# Swapping side chains on a minibinder for ribosomal protein uL18

The target is large ribosomal subunit protein uL18.

Target sequence: MSIGKNVARLRRAKSTRVHIRKLGVPRLSVLRTGRHLYAQIFTADGSKVIAAANTLQSQVKDGLKNGKNSLAATKVGKLIAERAKAVGVDRIAFDRSGYLYHGRIKILADAARDAGLKF

Starting minibinder: MKRILKSGLKEVFLRRGYLTFVYKNGVMVIVPLNGDEKEAVVFPDQPDSFDDIFDSEEEREEFLRLLREQRRRYQ

However plausible they look, all the structures and binding effects here are computed, not measured.

## R15→K + Y18→L + F43→Y

Binder R15 hydrogen-bonds to target S29 and V30, Y18 to the target's S47–K48 backbone, and F43 lies against target V49–A52. Does this mutant enhance binding?

Prediction: No, binding is greatly diminished. The mutant has no reliable placement on the target. Losing tyrosine's hydroxyl at 18 could matter, but the three swaps can't be separated.

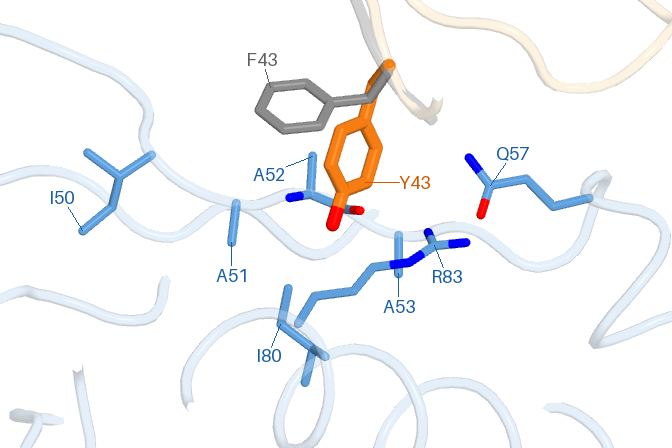
F43→Y near target I50–A53, with the old side chain gray, the new one orange and target residues blue. The close-ups each come from a single predicted structure, whose polar contacts are dashed; the discussion ignores those that don't recur across predictions.

## R16→W + Y18→D

Binder R16 forms a salt bridge with target D95, while Y18 rests against target F42 and V49. Is this pair likely to hurt the interaction?

Prediction: Yes, badly. The complex becomes uncertain, perhaps because tryptophan can't form the salt bridge and aspartate puts a charge beside greasy side chains.

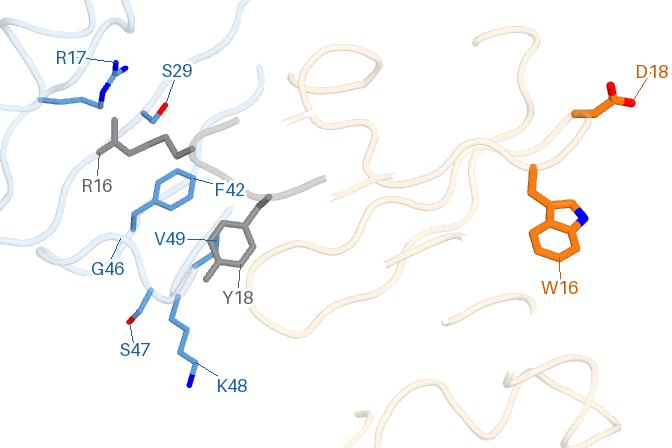
R16→W and Y18→D with target F42 and G46–V49.

## R15→Y + Y23→F + F43→D

Binder R15 bonds to target S29 and V30, Y23 grazes target L56, and F43 covers target V49–A52. Does binding survive intact?

Prediction: No, it weakens sharply, with no dependable binding mode. Aspartate may be costly against a nonpolar stretch, though any of the swaps could be responsible.

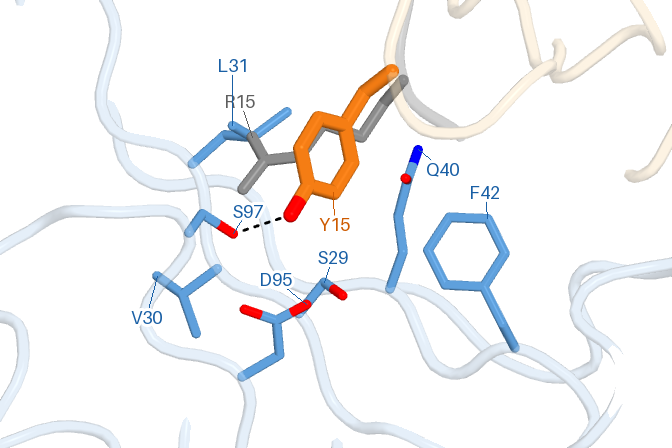
R15→Y among target S29, V30, L31 and F42.

## K10→Q + I30→Y

Binder K10 skims target H36, Y38 and L56, and I30 touches target V49. Is binding enhanced?

Prediction: No, it is diminished, and the binder's placement is unclear. Tyrosine may be too bulky at 30, but that swap isn't tested alone.

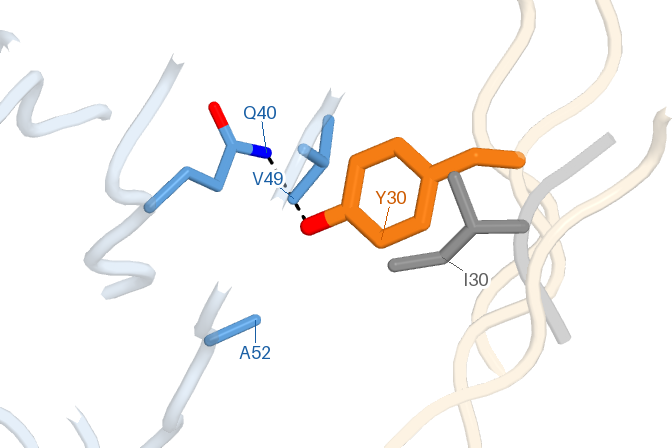
I30→Y beside target Q40, V49 and A52.

## F13→A + K24→A + G26→E

Binder F13 sits against target L31, Y38 and Q40, and K24 brushes target L56. The backbone of G26 hydrogen-bonds with target N54 and Q57. Are these swaps likely to hurt?

Prediction: Yes, severely. No convincing complex emerges. Removing the ring at 13 and adding a side chain at 26 are both plausible causes.

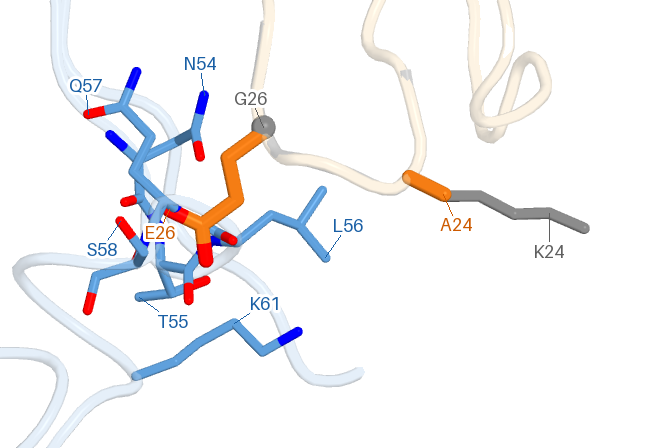
G26→E and K24→A near target N54–S58.

## E11→Q + K24→F

Binder E11 hydrogen-bonds to target T33 and Y38, while K24 only just reaches target L56. Does binding come through intact?

Prediction: No, it drops steeply, leaving the arrangement unresolved. Neutral glutamine may accept bonds from those two hydroxyls less well than glutamate, or phenylalanine may disturb the binder's loop.

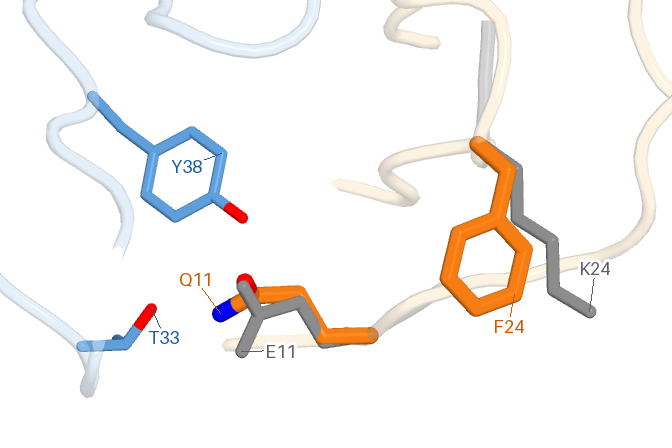
E11→Q and K24→F, with target T33 and Y38.

## R15→E + R16→E

Binder R15 bonds to target S29 and V30. R16 pairs with target D95 but also lies near the positive target R27. Does reversing both charges enhance binding?

Prediction: No, binding is diminished, and no trustworthy placement remains. Any relief near R27 is probably outweighed by lost bonds and repulsion from D95.

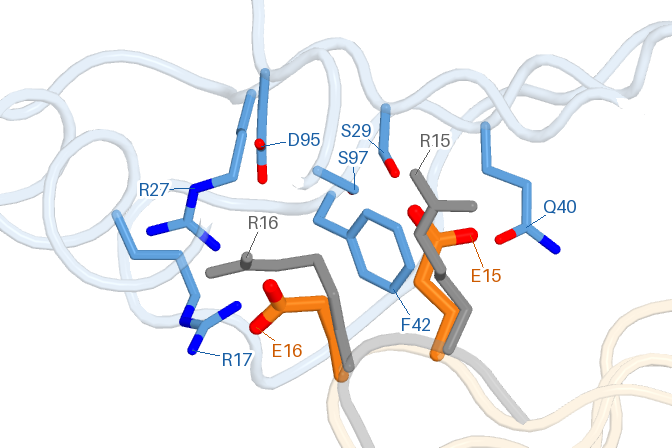
R15→E and R16→E near target R27, S29 and D95.

## F13→L

The ring of binder F13 meets target L31, Y38 and Q40. Is leucine likely to hurt the interaction?

Prediction: Yes, greatly. This swap alone leaves the complex in doubt. Leucine is also hydrophobic, so the site probably needs the broad, flat face of a ring.

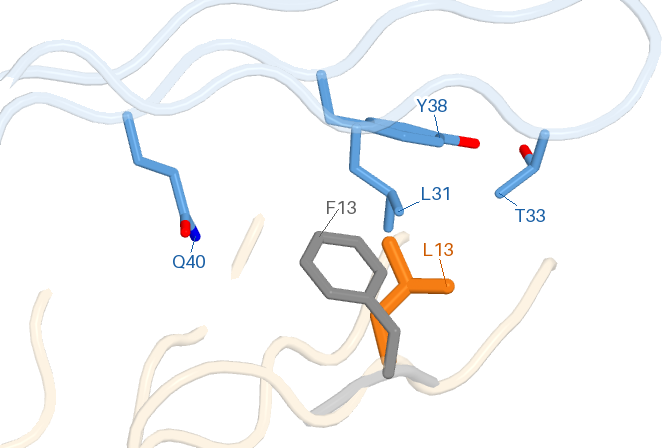
F13→L among target L31, Y38 and Q40.

## I30→M

Binder I30 leans on target V49. Does binding survive methionine intact?

Prediction: Yes, it stays about the same. M30 reaches target Q40 and A52 as well as V49, and binder R15 picks up target F42, but binder Y18 loses its bond to the target's K48 backbone. Gains and losses may cancel, and the working design keeps isoleucine.

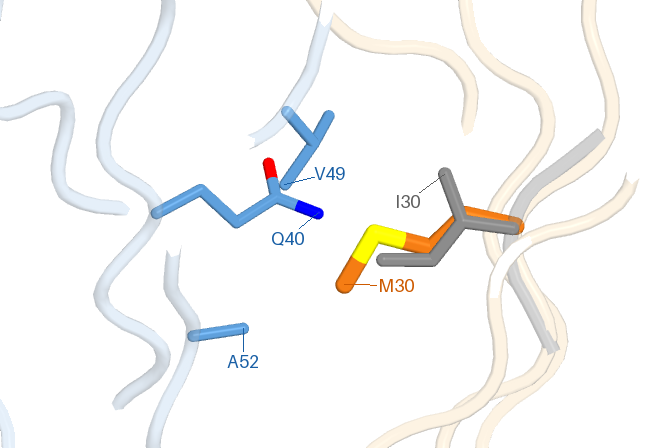
I30→M beside target Q40, V49 and A52.

## G26→Q

Binder G26 uses its backbone to bond with target N54 and Q57. Is binding enhanced by glutamine here?

Prediction: No, it is greatly diminished, with no credible docking. Glycine probably allows a close approach or backbone shape that larger residues can't, which also fits the mutant carrying G26→E.

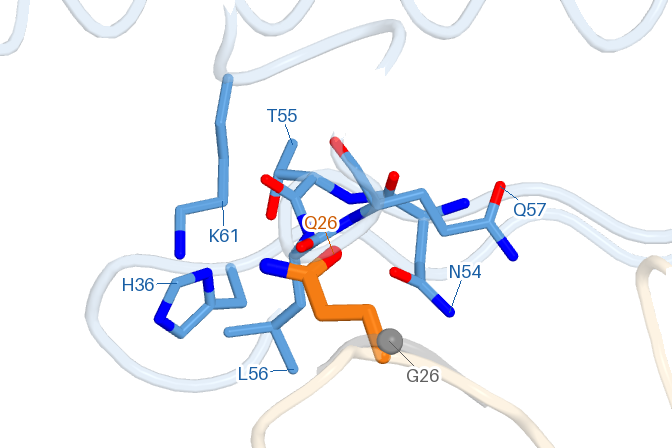
G26→Q near target N54, L56 and Q57.

## K10→R + V22→L

Binder K10 lightly touches target H36, Y38 and L56, and V22 nestles against target Y38. Are these conservative swaps likely to hurt?

Prediction: Yes, considerably. The binder no longer has a well-defined position. Leucine may crowd Y38 or suit the strand less than valine, though arginine could contribute too.

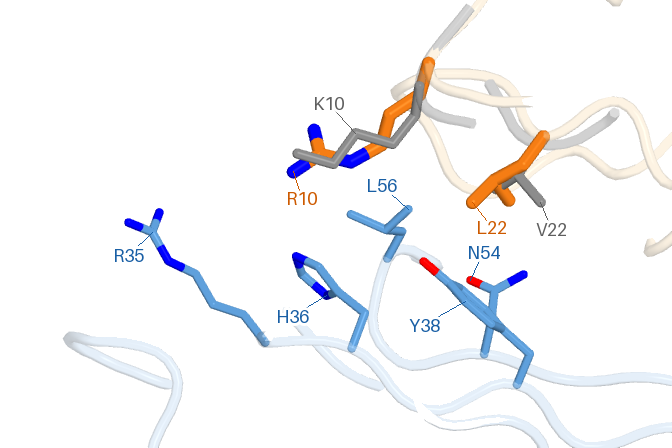
V22→L and K10→R near target H36, Y38 and L56.

## R15→F + F43→S

Binder R15 hydrogen-bonds to target S29 and V30, and F43 lies along target V49–A52. Does binding survive this pair intact?

Prediction: Yes, and it improves, making this the working design. F15 settles against target S29, V30, L31, F42 and S97. S43 hydrogen-bonds to target Q57, R83 and the A52 backbone. Binder V41 and P44 gain contacts with target V49 and Q57 respectively, while E11 loses some packing.

Position 15 seems to offer a ring plenty of surface, and 43 has polar partners within reach. Neither swap can take the credit alone.

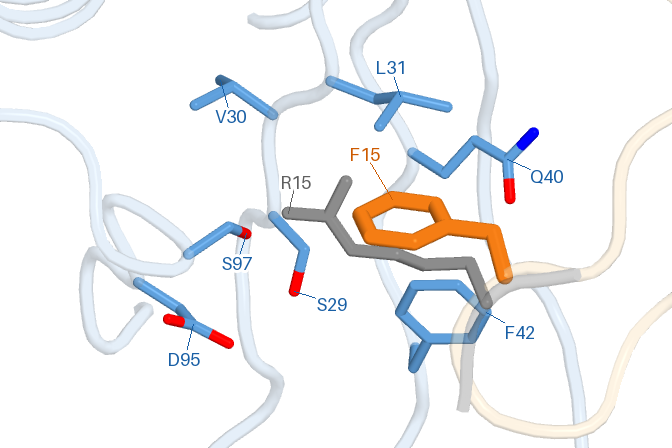
R15→F among target S29, V30, L31, F42 and S97.

## K10→V + D45→E + E69→R

In the working design, binder K10 rests on target L56, while D45 and E69 make no lasting target contact. Is binding enhanced?

Prediction: Yes, enhanced, and all three swaps carry forward. None of the new side chains holds steadily to the target, although binder E11 regains its packing against target T33 and Y38. The contacts don't readily explain the gain.

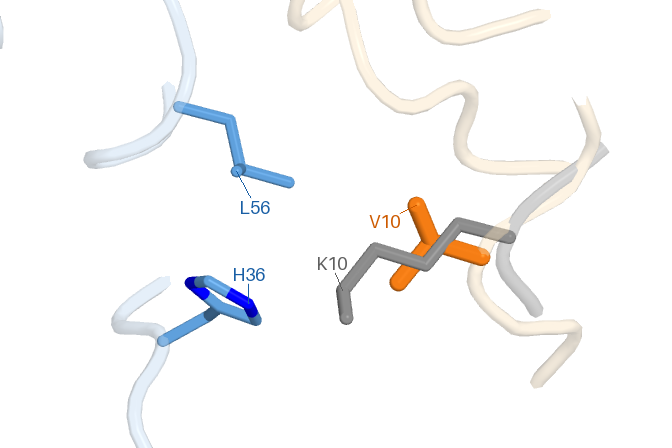
K10→V near target H36 and L56.

## V41→F

Binder V41 touches target V49. Is a much larger side chain likely to hurt?

Prediction: No, it should help, and F41 joins the working design. The ring spans target V49, I50 and A51. Binder I30 gains target Q40, while F15 loses target F42. The benefit probably comes from covering more of the nonpolar stretch that binder F43 once touched.

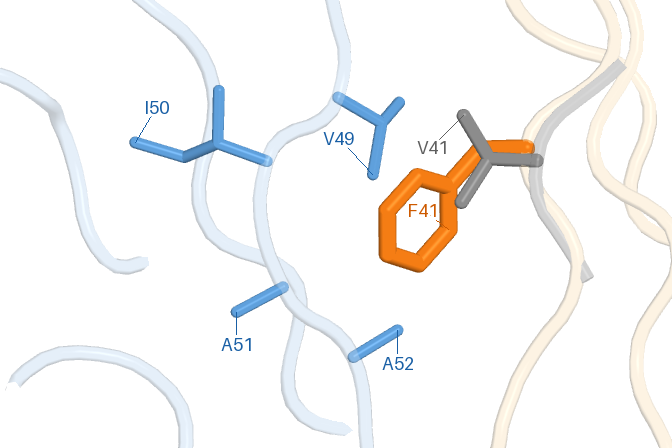
V41→F along target V49–A52.

## N25→V

Binder N25 sits in a loop and makes only glancing contact with target L56. Does binding survive valine intact?

Prediction: No, it weakens drastically, and the placement becomes unreliable. So slight a contact hardly explains this. Asparagine tolerates turn geometries that branched valine resists, so the swap may distort the loop leading into binder G26.

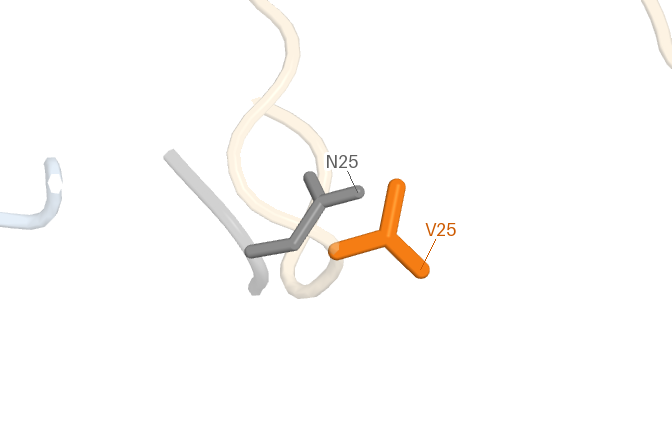
N25→V in its binder loop.

## F13→H

Binder F13 now lies against target L31 and Y38. Does histidine enhance binding?

Prediction: No, binding is diminished. H13 keeps both partners and binder F41 adds target A52, but binder V10 loses a contact with target L56, as does F15 with target S97. A smaller, more polar ring seems to preserve the arrangement while fitting less well. Phenylalanine stays.

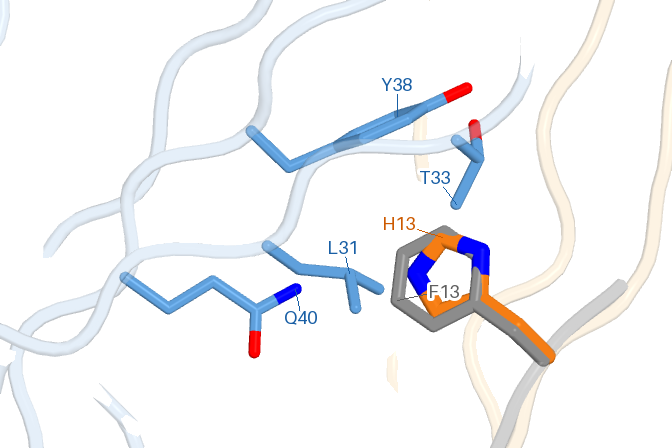
F13→H beside target L31 and Y38.

## K24→A + S43→A + I53→Y

Binder K24 grazes target L56 and K61, S43 hydrogen-bonds to target A52, Q57 and R83, and I53 has no stable target contact. Are these swaps likely to hurt?

Prediction: Yes, substantially. A24 still brushes L56, and Y53 finds no steady partner. A43 touches A52 but loses serine's hydrogen bonds, the likeliest cause, though it isn't isolated.

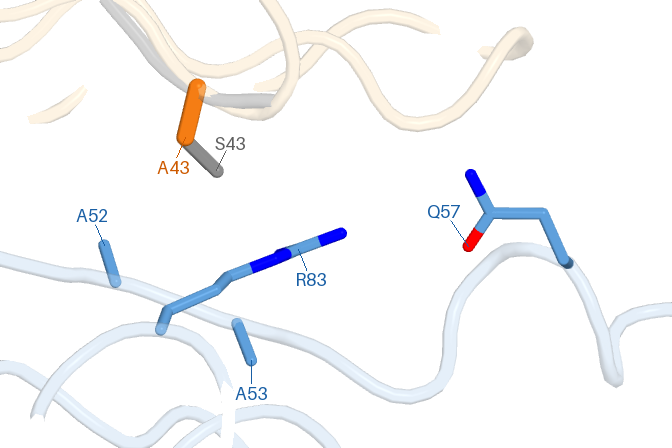
S43→A near target A52, Q57 and R83.

## The resulting design

The best design carries K10→V + R15→F + V41→F + F43→S + D45→E + E69→R. It is predicted to bind far better than the starting minibinder, with a confidently modelled interface.

Final sequence: MKRILKSGLVEVFLFRGYLTFVYKNGVMVIVPLNGDEKEAFVSPEQPDSFDDIFDSEEEREEFLRLLRRQRRRYQ

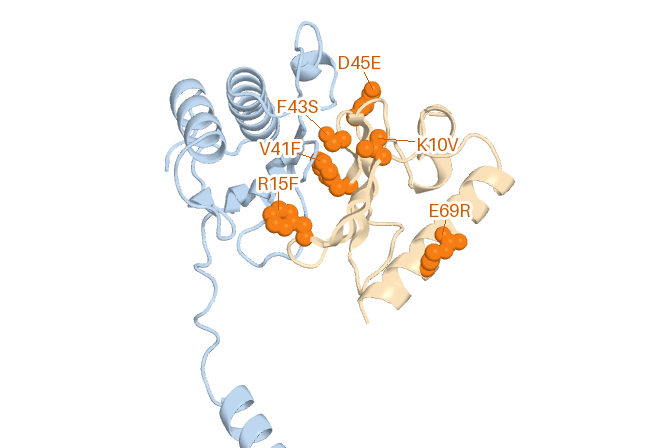
The final complex, with the target pale blue, the binder pale orange and the changed side chains as orange spheres.

## What uL18 wants from a binder

The predictions favor binder strands that lay hydrophobic side chains across the target's strands. The clearest cases are phenylalanine at binder 13, against target L31 and Y38, and at 41, over target V49–A51. Binder F15 covers target S29–L31, while V22 and M28 meet target Y38. Position 30 accepts isoleucine or methionine.

Polar anchors surround that core. Binder G26 bonds with target N54 and Q57, and glycine appears important there. With less direct evidence, the models favor a carboxylate at 11 for target T33 and Y38, a positive charge at 16 for target D95, tyrosine at 18 for the target's G46–K48 backbone, and a small hydroxyl at 43 for target A52, Q57 and R83. Binder T20 adds a bond to target Q40.

The predictions argue against leucine or histidine at 13, valine at 25, a bulky residue at 26 and acids at both 15 and 16. Even a residue that hardly meets the target may be holding its neighbors in place.